The target is an amino acid-binding protein from Alphaproteobacteria.

Target sequence: MKETSSNAYLISIAGEDRVGVVSNVTGYLFEIGANLADTAYAVLGEGFEFSCVADLVDLMTPEELEEGLISLPALKGTRINVAKFPFGVDRPDMGEISHVLEVQGGDRTGLVSRISDVLQQFDSNIVRMNSRRVDTGQNELEYRMRFALNIPADKVTQLDNTLSNVVGSMRLKMEFNPV

Starting antibody Fv, with heavy and light chains each numbered sequentially: VH: QVQLVQSGAEVKKPGSSVKVSCKASGGIDIHRAISWVRQAPGQGLEWMGWILPFFGAANYAQKFQGRVIITADESSNTAYMELNSLKSEDTAVYYCAKRGREYYPDYGRYSEYGFAIWGQGTMVTVSS VL: DIVLTQTPLSLPVSLGDQASISCRSSQSLLLPDGNNRLHWYLQKPGQSPKLLIYKASNRESGVPDRFSGSGSGTDFTLKISRVEAEDLGVYFCSQNKIPLITTFGAGTKLELK

Predicted starting complex, target first:
Amino acid sequence: MKETSSNAYLISIAGEDRVGVVSNVTGYLFEIGANLADTAYAVLGEGFEFSCVADLVDLMTPEELEEGLISLPALKGTRINVAKFPFGVDRPDMGEISHVLEVQGGDRTGLVSRISDVLQQFDSNIVRMNSRRVDTGQNELEYRMRFALNIPADKVTQLDNTLSNVVGSMRLKMEFNPV
Amino acid sequence: QVQLVQSGAEVKKPGSSVKVSCKASGGIDIHRAISWVRQAPGQGLEWMGWILPFFGAANYAQKFQGRVIITADESSNTAYMELNSLKSEDTAVYYCAKRGREYYPDYGRYSEYGFAIWGQGTMVTVSS
Amino acid sequence: DIVLTQTPLSLPVSLGDQASISCRSSQSLLLPDGNNRLHWYLQKPGQSPKLLIYKASNRESGVPDRFSGSGSGTDFTLKISRVEAEDLGVYFCSQNKIPLITTFGAGTKLELK
């Protein structure tokens, strides 16, 4: 395991959905010499959320980075935060994605709770999770949920069977595939 | 051997617009910022903004916000600075410039510093 | 905005003199790497500015060693150990503490007595 970098920061940006957020932020960080580690971008309703871990490599303070980002016209009206990232920037073994699970259902919170309980039983980690709205044609809201998972190799078969049983008892369908 | 070659001098009337070009020759790095700086006759240097041609990101000094548009055409290795609603006080030499870079071997990254490469300047005269 | 105040505005010299030009910043330009985001330029009559010193004390390639920069935080100095005719012109400092965002000092004209 690697030690925490004293120069690592979490950059969080949220606002109304728009074009050019990723290109402007990553282009700016590239030009000023920051090193990017993990990043995530998602459209959330009519908005977006962008997060990344960046090593500022001693080139600026987080306040100067935040002020520089605030000045970008493409980010006008967004909420920008730059905060110390007190953890290592390299993912541990549990941070690697080995499998993807997709499940569709209407009780999104209940489904997530049940799936996370099963994953915990098998020492498995949710690395990323998202959902999207699916039109069923019956005026019901359903969501397709996607779980990017880290699963110990010796537990994959048992986890697959248990997930199939849980999802099946709820009369839902799932897709469960290695990456 | 990067050189920045700018378009020729222009004479403009108040209220009009000017668009100055800056072509990078030699080994072009389209990922690097191109900046614009102006200098009124007998006066100091004034930063106007920058563009990252490949990424399309641009930024402007507060004084010029709303009047300046900086663009680039990466296929022709050319950046442009357009200044609208010209006034007599916009009479100046307009420069494009690129920052120097210093390599940090321990990080495998370059960081920028001062303006190491300048265009030859474009005189824009605004008169009624 | 970060204001850079240069002094003097005009510096008459004789060839061979030592010259010293000051740039004072309204805010510290020191960054966590120990570098200062302050740079020095010479603009000769009818020419584009030329970078001399970057990050307070580093000479740009091709700049003679008679030029030296010093200072940290808010106070910076450019020195010329023996002024030559080719050194005459206007000297500017600049800063970019917030990356890529730049202001300049008003300039110091180095001229013959």

All structures and outcomes here are computed predictions, not measurements.

## Trial 1: Heavy 58

What does heavy A58→W do in CDR-H2? It outperforms the starting design in silico. Alanine only grazes target N24 and P73, whereas tryptophan rests against P73. A broad ring suits proline's nonpolar surface, which may outweigh losses elsewhere, including heavy N59's hydrogen bond to target S71. This design becomes the incumbent.

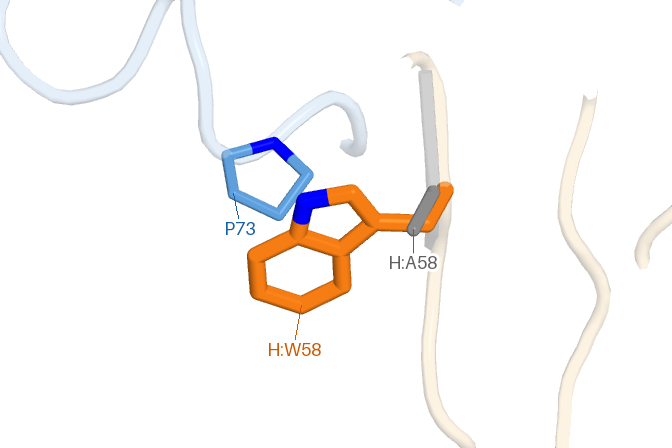
Heavy A58→W beside target P73, with the old side chain gray, the new one orange and target residues blue. Throughout, dashed lines are the polar contacts of just the one model drawn; the text goes by what most predictions agree on, which may be fewer bonds.

## Trial 2: Light 98

How does light I98→T fare in CDR-L3? It is expected to hurt, so isoleucine stays. Isoleucine lies against target E64 and E67; threonine hydrogen-bonds to E67 but loses E64. That reduced coverage may matter, as may heavy R109 losing its bonds to target D55.

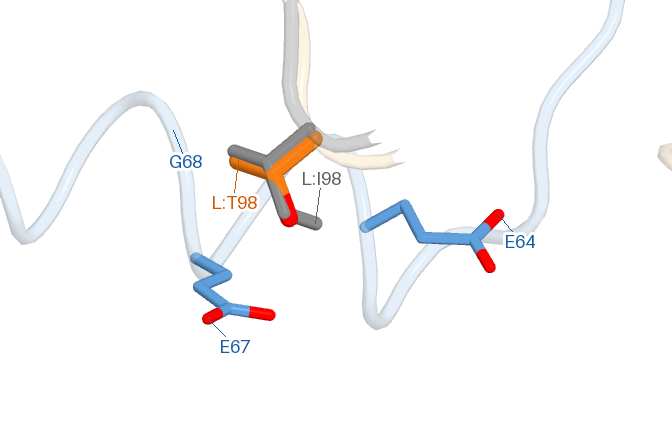
Light I98→T with target E64, E67 and G68.

## Trial 3: Heavy 55

Can CDR-H2 take heavy F55→R? The prediction hardly moves, and the incumbent stands. Arginine gives up phenylalanine's contact with target G27 but keeps the backbone hydrogen bond to target S23, which needs no aromatic ring.

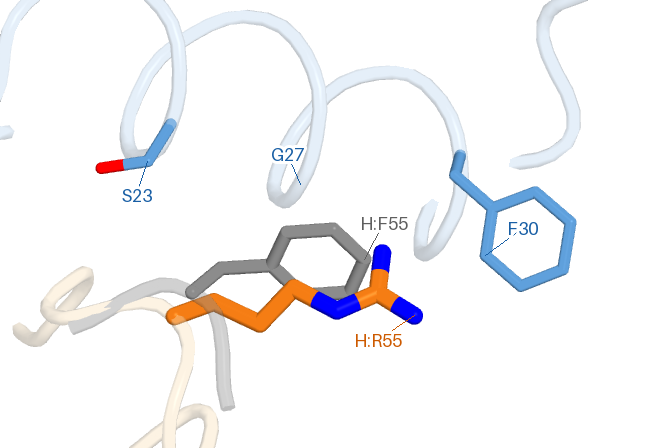
Heavy F55→R with target S23, G27 and F30.

## Trial 4: Heavy 58 and 99, light 33

What about heavy W58→A/heavy R99→H/light D33→N? The combination is a far poorer predicted binder and is dropped. Alanine surrenders most of the contact with target P73, while neither residue at heavy 99 steadily touches the target. In CDR-L1, asparagine trades aspartate's backbone pairing with target D58 for other hydrogen bonds to V57 and D58. Removing the tryptophan probably contributes, but the substitutions cannot be separated here.

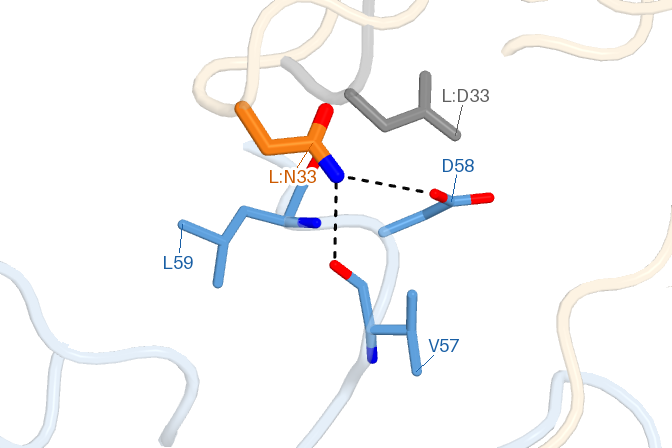
Light D33→N with target V57, D58 and L59.

## Trial 5: Heavy 107

Does heavy Y107→L matter in CDR-H3? It performs about as well as the incumbent, which stays. Leucine sits against target V57 just as tyrosine does, suggesting that this nonpolar contact does not require a ring.

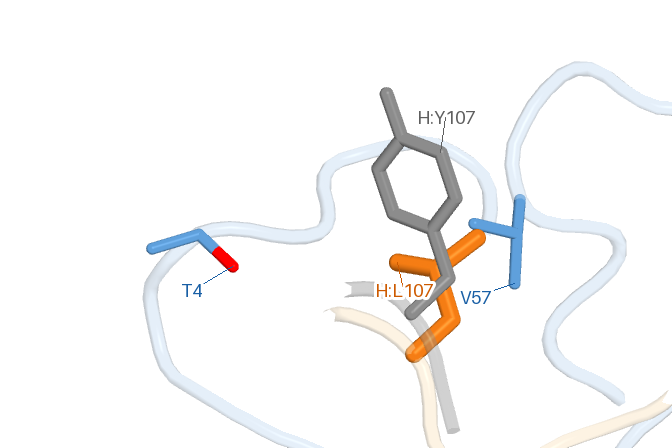
Heavy Y107→L with target T4 and V57.

## Trial 6: Light 100

What follows from light L100→H in CDR-L3? The variant is much less likely to bind, by the model, and is discarded. Leucine nestles against target Y28, E31 and I32. A polar, rigid histidine may fit that largely nonpolar patch badly, though its placement is too uncertain to tell.

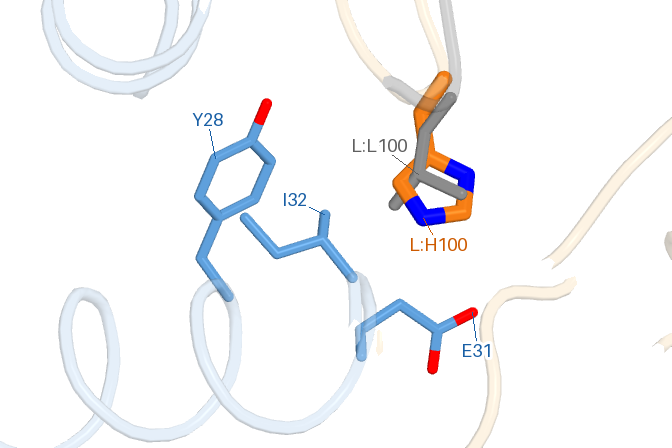
Light L100→H with target Y28, E31 and I32.

## Trial 7: Heavy 58 and 116, light 33

Where does heavy W58→A/heavy A116→G/light D33→N lead? It underperforms in silico and is set aside. The hold on target P73 loosens again, heavy 116 has no lasting target contact either way, and asparagine now preserves the backbone pairing with target D58. The milder decline than in trial 4 hints that heavy R99→H costs more than heavy A116→G, for reasons the contacts leave unclear.

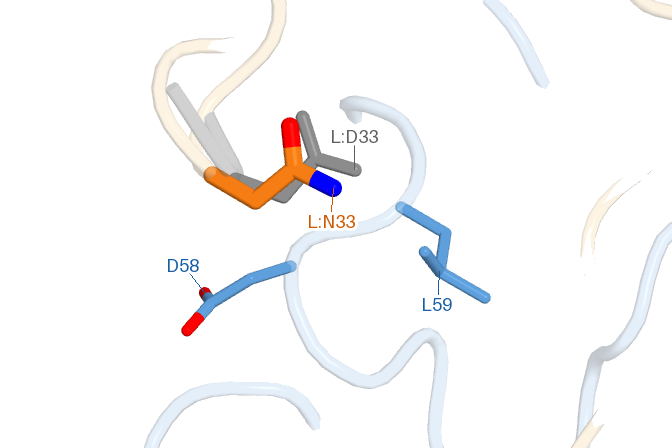
Light D33→N with target D58 and L59.

## Trial 8: Heavy 32

How about heavy R32→Y in CDR-H1? It is predicted to bind more weakly, so arginine remains. Arginine forms a salt bridge with target E31, whereas uncharged tyrosine leans on target F30 instead. Heavy R101 picks up a salt bridge to E31, but apparently does not make up the loss.

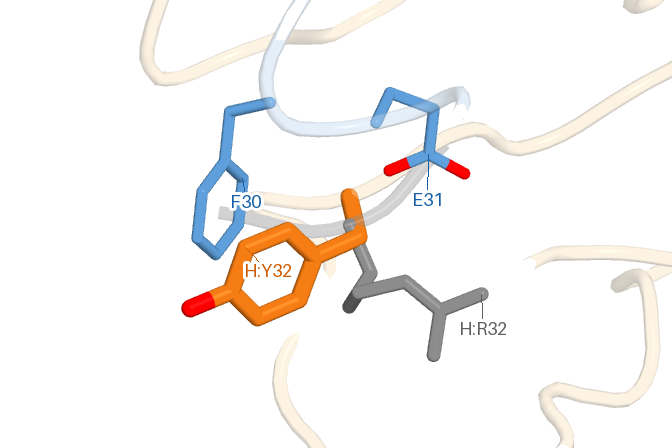
Heavy R32→Y with target F30 and E31.

## Trial 9: Heavy 107

What does heavy Y107→F change? The predicted result is essentially level, and the incumbent holds. Both rings touch target V57, so the hydroxyl seems dispensable, as the leucine trial also suggests.

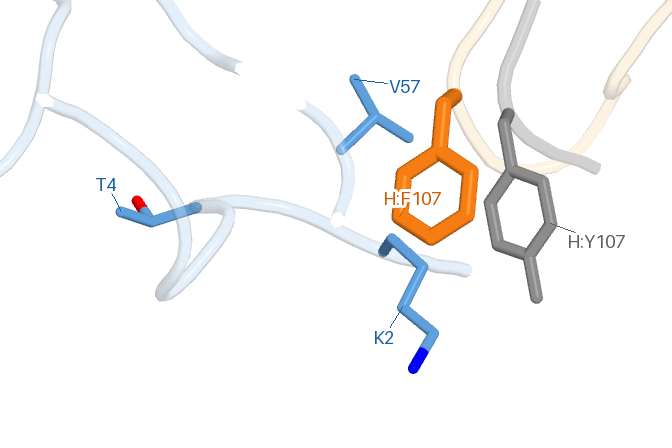
Heavy Y107→F with target K2, T4 and V57.

## Trial 10: Heavy 32, 56 and 57

How does heavy R32→A/heavy G56→I/heavy A57→R perform? It is expected to hurt badly and is not kept. Alanine cannot replace arginine's salt bridge to target E31, and bulky side chains may crowd target N24, which glycine brushes and alanine rests against. With no reliable arrangement predicted, both explanations are tentative.

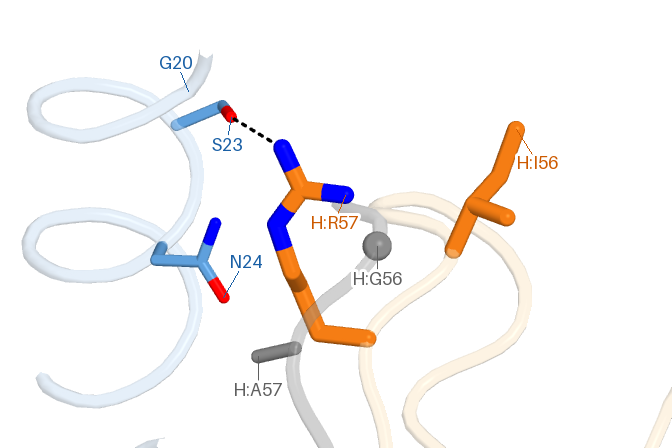
Heavy G56→I/heavy A57→R with target G20, S23 and N24.

## Trial 11: Heavy 31 and 112, light 33

What comes of heavy H31→M/heavy E112→I/light D33→H? The result is a better predicted binder and becomes the incumbent. Methionine settles onto target F30, which the old histidine only skims. In CDR-H3, isoleucine meets target I32, replacing a glutamate that brushes the like-charged target E31. Light H33 exchanges the backbone pairing with target D58 for contact with L59. More nonpolar contact and less charge repulsion plausibly help, but no substitution earns the credit alone.

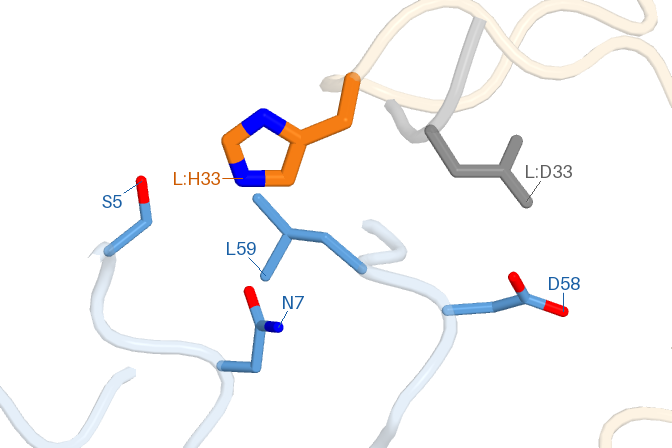
Light D33→H with target S5, N7, D58 and L59.

## Trial 12: Heavy 55

What happens with heavy F55→S? Predicted binding is about unchanged, and the incumbent continues. Serine loses phenylalanine's contacts with target G27 and F30 but retains the backbone hydrogen bond to target S23. Taken with the arginine trial, this suggests that the side chain here matters little.

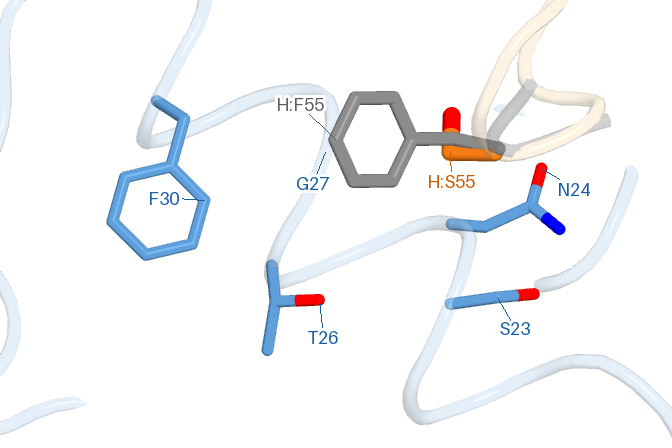
Heavy F55→S with target S23, N24, T26, G27 and F30.

## Trial 13: Heavy 52, 104 and 110

What is the effect of heavy L52→V/heavy Y104→L/heavy Y110→K? The set underperforms heavily in silico and is dropped. In CDR-H2, the shorter valine keeps target E31 but no longer reaches G27. In CDR-H3, leucine preserves the contact with target V57, while lysine, like the tyrosine it replaces, only skirts target G33 and V57, and it loses a faint touch on I32. These modest differences do not readily explain so large a decline.

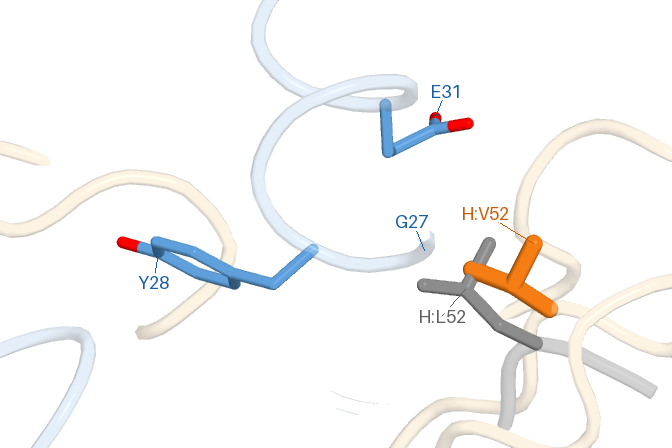
Heavy L52→V with target G27, Y28 and E31.

## Trial 14: Heavy 59

Does heavy N59→S make a difference in CDR-H2? The variant is about as likely to bind, by the model, so asparagine stays. Asparagine lies against target S71, while serine hydrogen-bonds to its backbone. Elsewhere, light R37 loses its salt bridge to target D58, and the changes may roughly cancel.

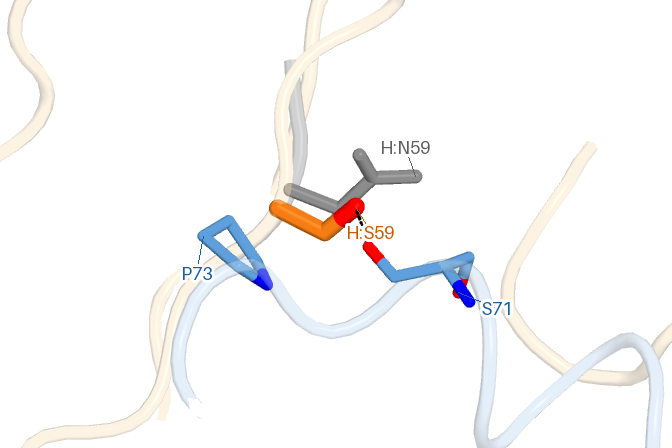
Heavy N59→S with target S71 and P73.

## Trial 15: Heavy 59, light 33 and 98

How does heavy N59→D/light H33→Y/light I98→R compare? It is predicted to bind more weakly and is not adopted. Aspartate gains a hydrogen bond to target S71, and tyrosine leaves target L59 to bond with N7. Arginine forms a salt bridge with target E67 but, like threonine earlier, loses E64. The new polar bonds may not repay the lost packing, though no single substitution can be blamed.

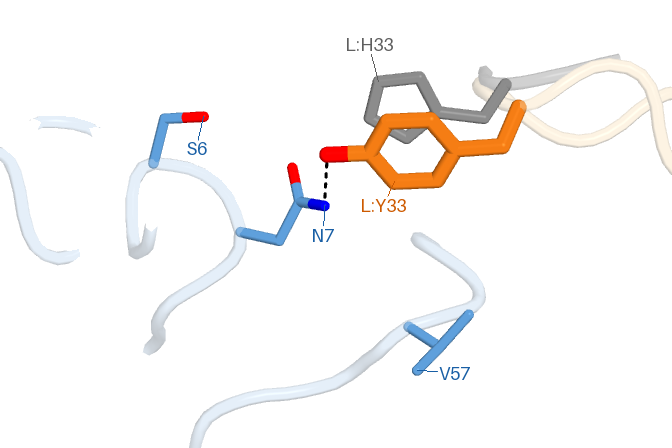
Light H33→Y with target S6, N7 and V57, the old binder laid onto the new pose.

## Trial 16: Heavy 109, light 37 and 99

What does heavy R109→K/light R37→E/light P99→D bring? It is a much poorer predicted binder, and the incumbent stays. Heavy R109 touches target N35 and bonds with both the side chain and backbone of D55, which lysine may not reproduce. Glutamate reverses the charge facing target D58, and aspartate puts a charge where proline meets nonpolar target I32. Any of these could hurt, but the variant's placement is too uncertain to say which does.

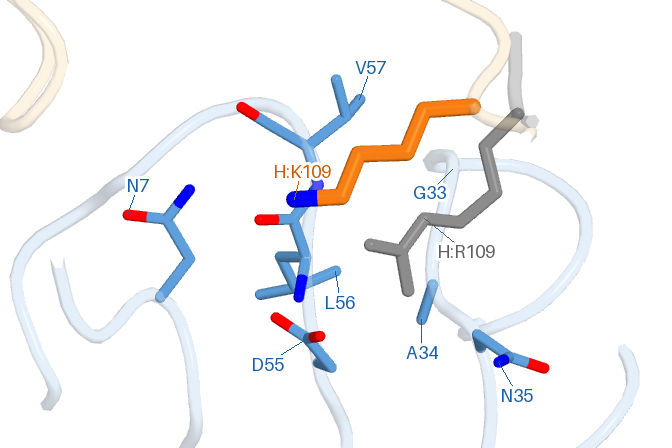
Heavy R109→K with target N7, N35, D55 and their neighbors, the variant laid onto the earlier design's pose.

## The resulting design

The best design comes from trial 11 and carries heavy H31→M/heavy A58→W/heavy E112→I/light D33→H. It far outperforms the start in silico, although its predicted interface is only moderately confident.

Its sequence: VH: QVQLVQSGAEVKKPGSSVKVSCKASGGIDIMRAISWVRQAPGQGLEWMGWILPFFGAWNYAQKFQGRVIITADESSNTAYMELNSLKSEDTAVYYCAKRGREYYPDYGRYSIYGFAIWGQGTMVTVSS VL: DIVLTQTPLSLPVSLGDQASISCRSSQSLLLPHGNNRLHWYLQKPGQSPKLLIYKASNRESGVPDRFSGSGSGTDFTLKISRVEAEDLGVYFCSQNKIPLITTFGAGTKLELK

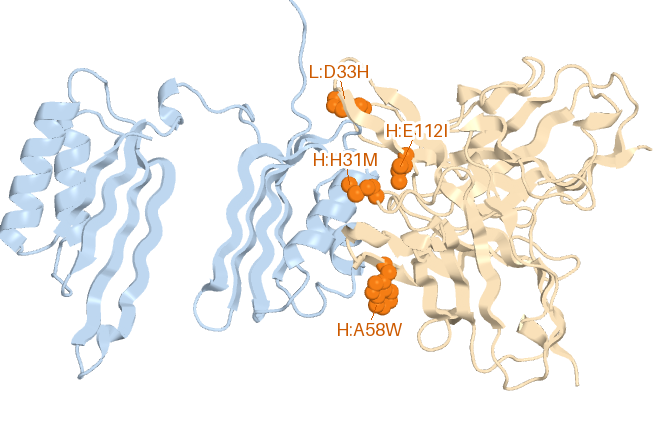
The whole final complex, with the target pale blue, the binder pale orange and side chains that differ from the start as orange spheres.

What, then, does this target want? The predictions favor nonpolar coverage of the helix bearing target Y28, F30 and I32, supplied by light L100 and P99 and heavy W50, M31 and I112. They also favor a large ring at heavy 58 against target P73, and isoleucine at light 98 spanning target E64 and E67. Positive charges meet the target's acids: heavy R32 at E31, heavy R109 at D55, light R37 and K55 at D58, and light K97 at E64. Single substitutions support heavy W58 and R32 and light I98 and L100; the rest depends on grouped changes or modelled contacts.

Heavy 55, 59 and 107 tolerate the single replacements tried. The predictions argue against histidine at light 100, losing the charge at heavy 32, and trading packing for polar bonds at light 98. More tentatively, they favor avoiding bulk at heavy 56 and 57 and acidic residues facing target D58 or I32.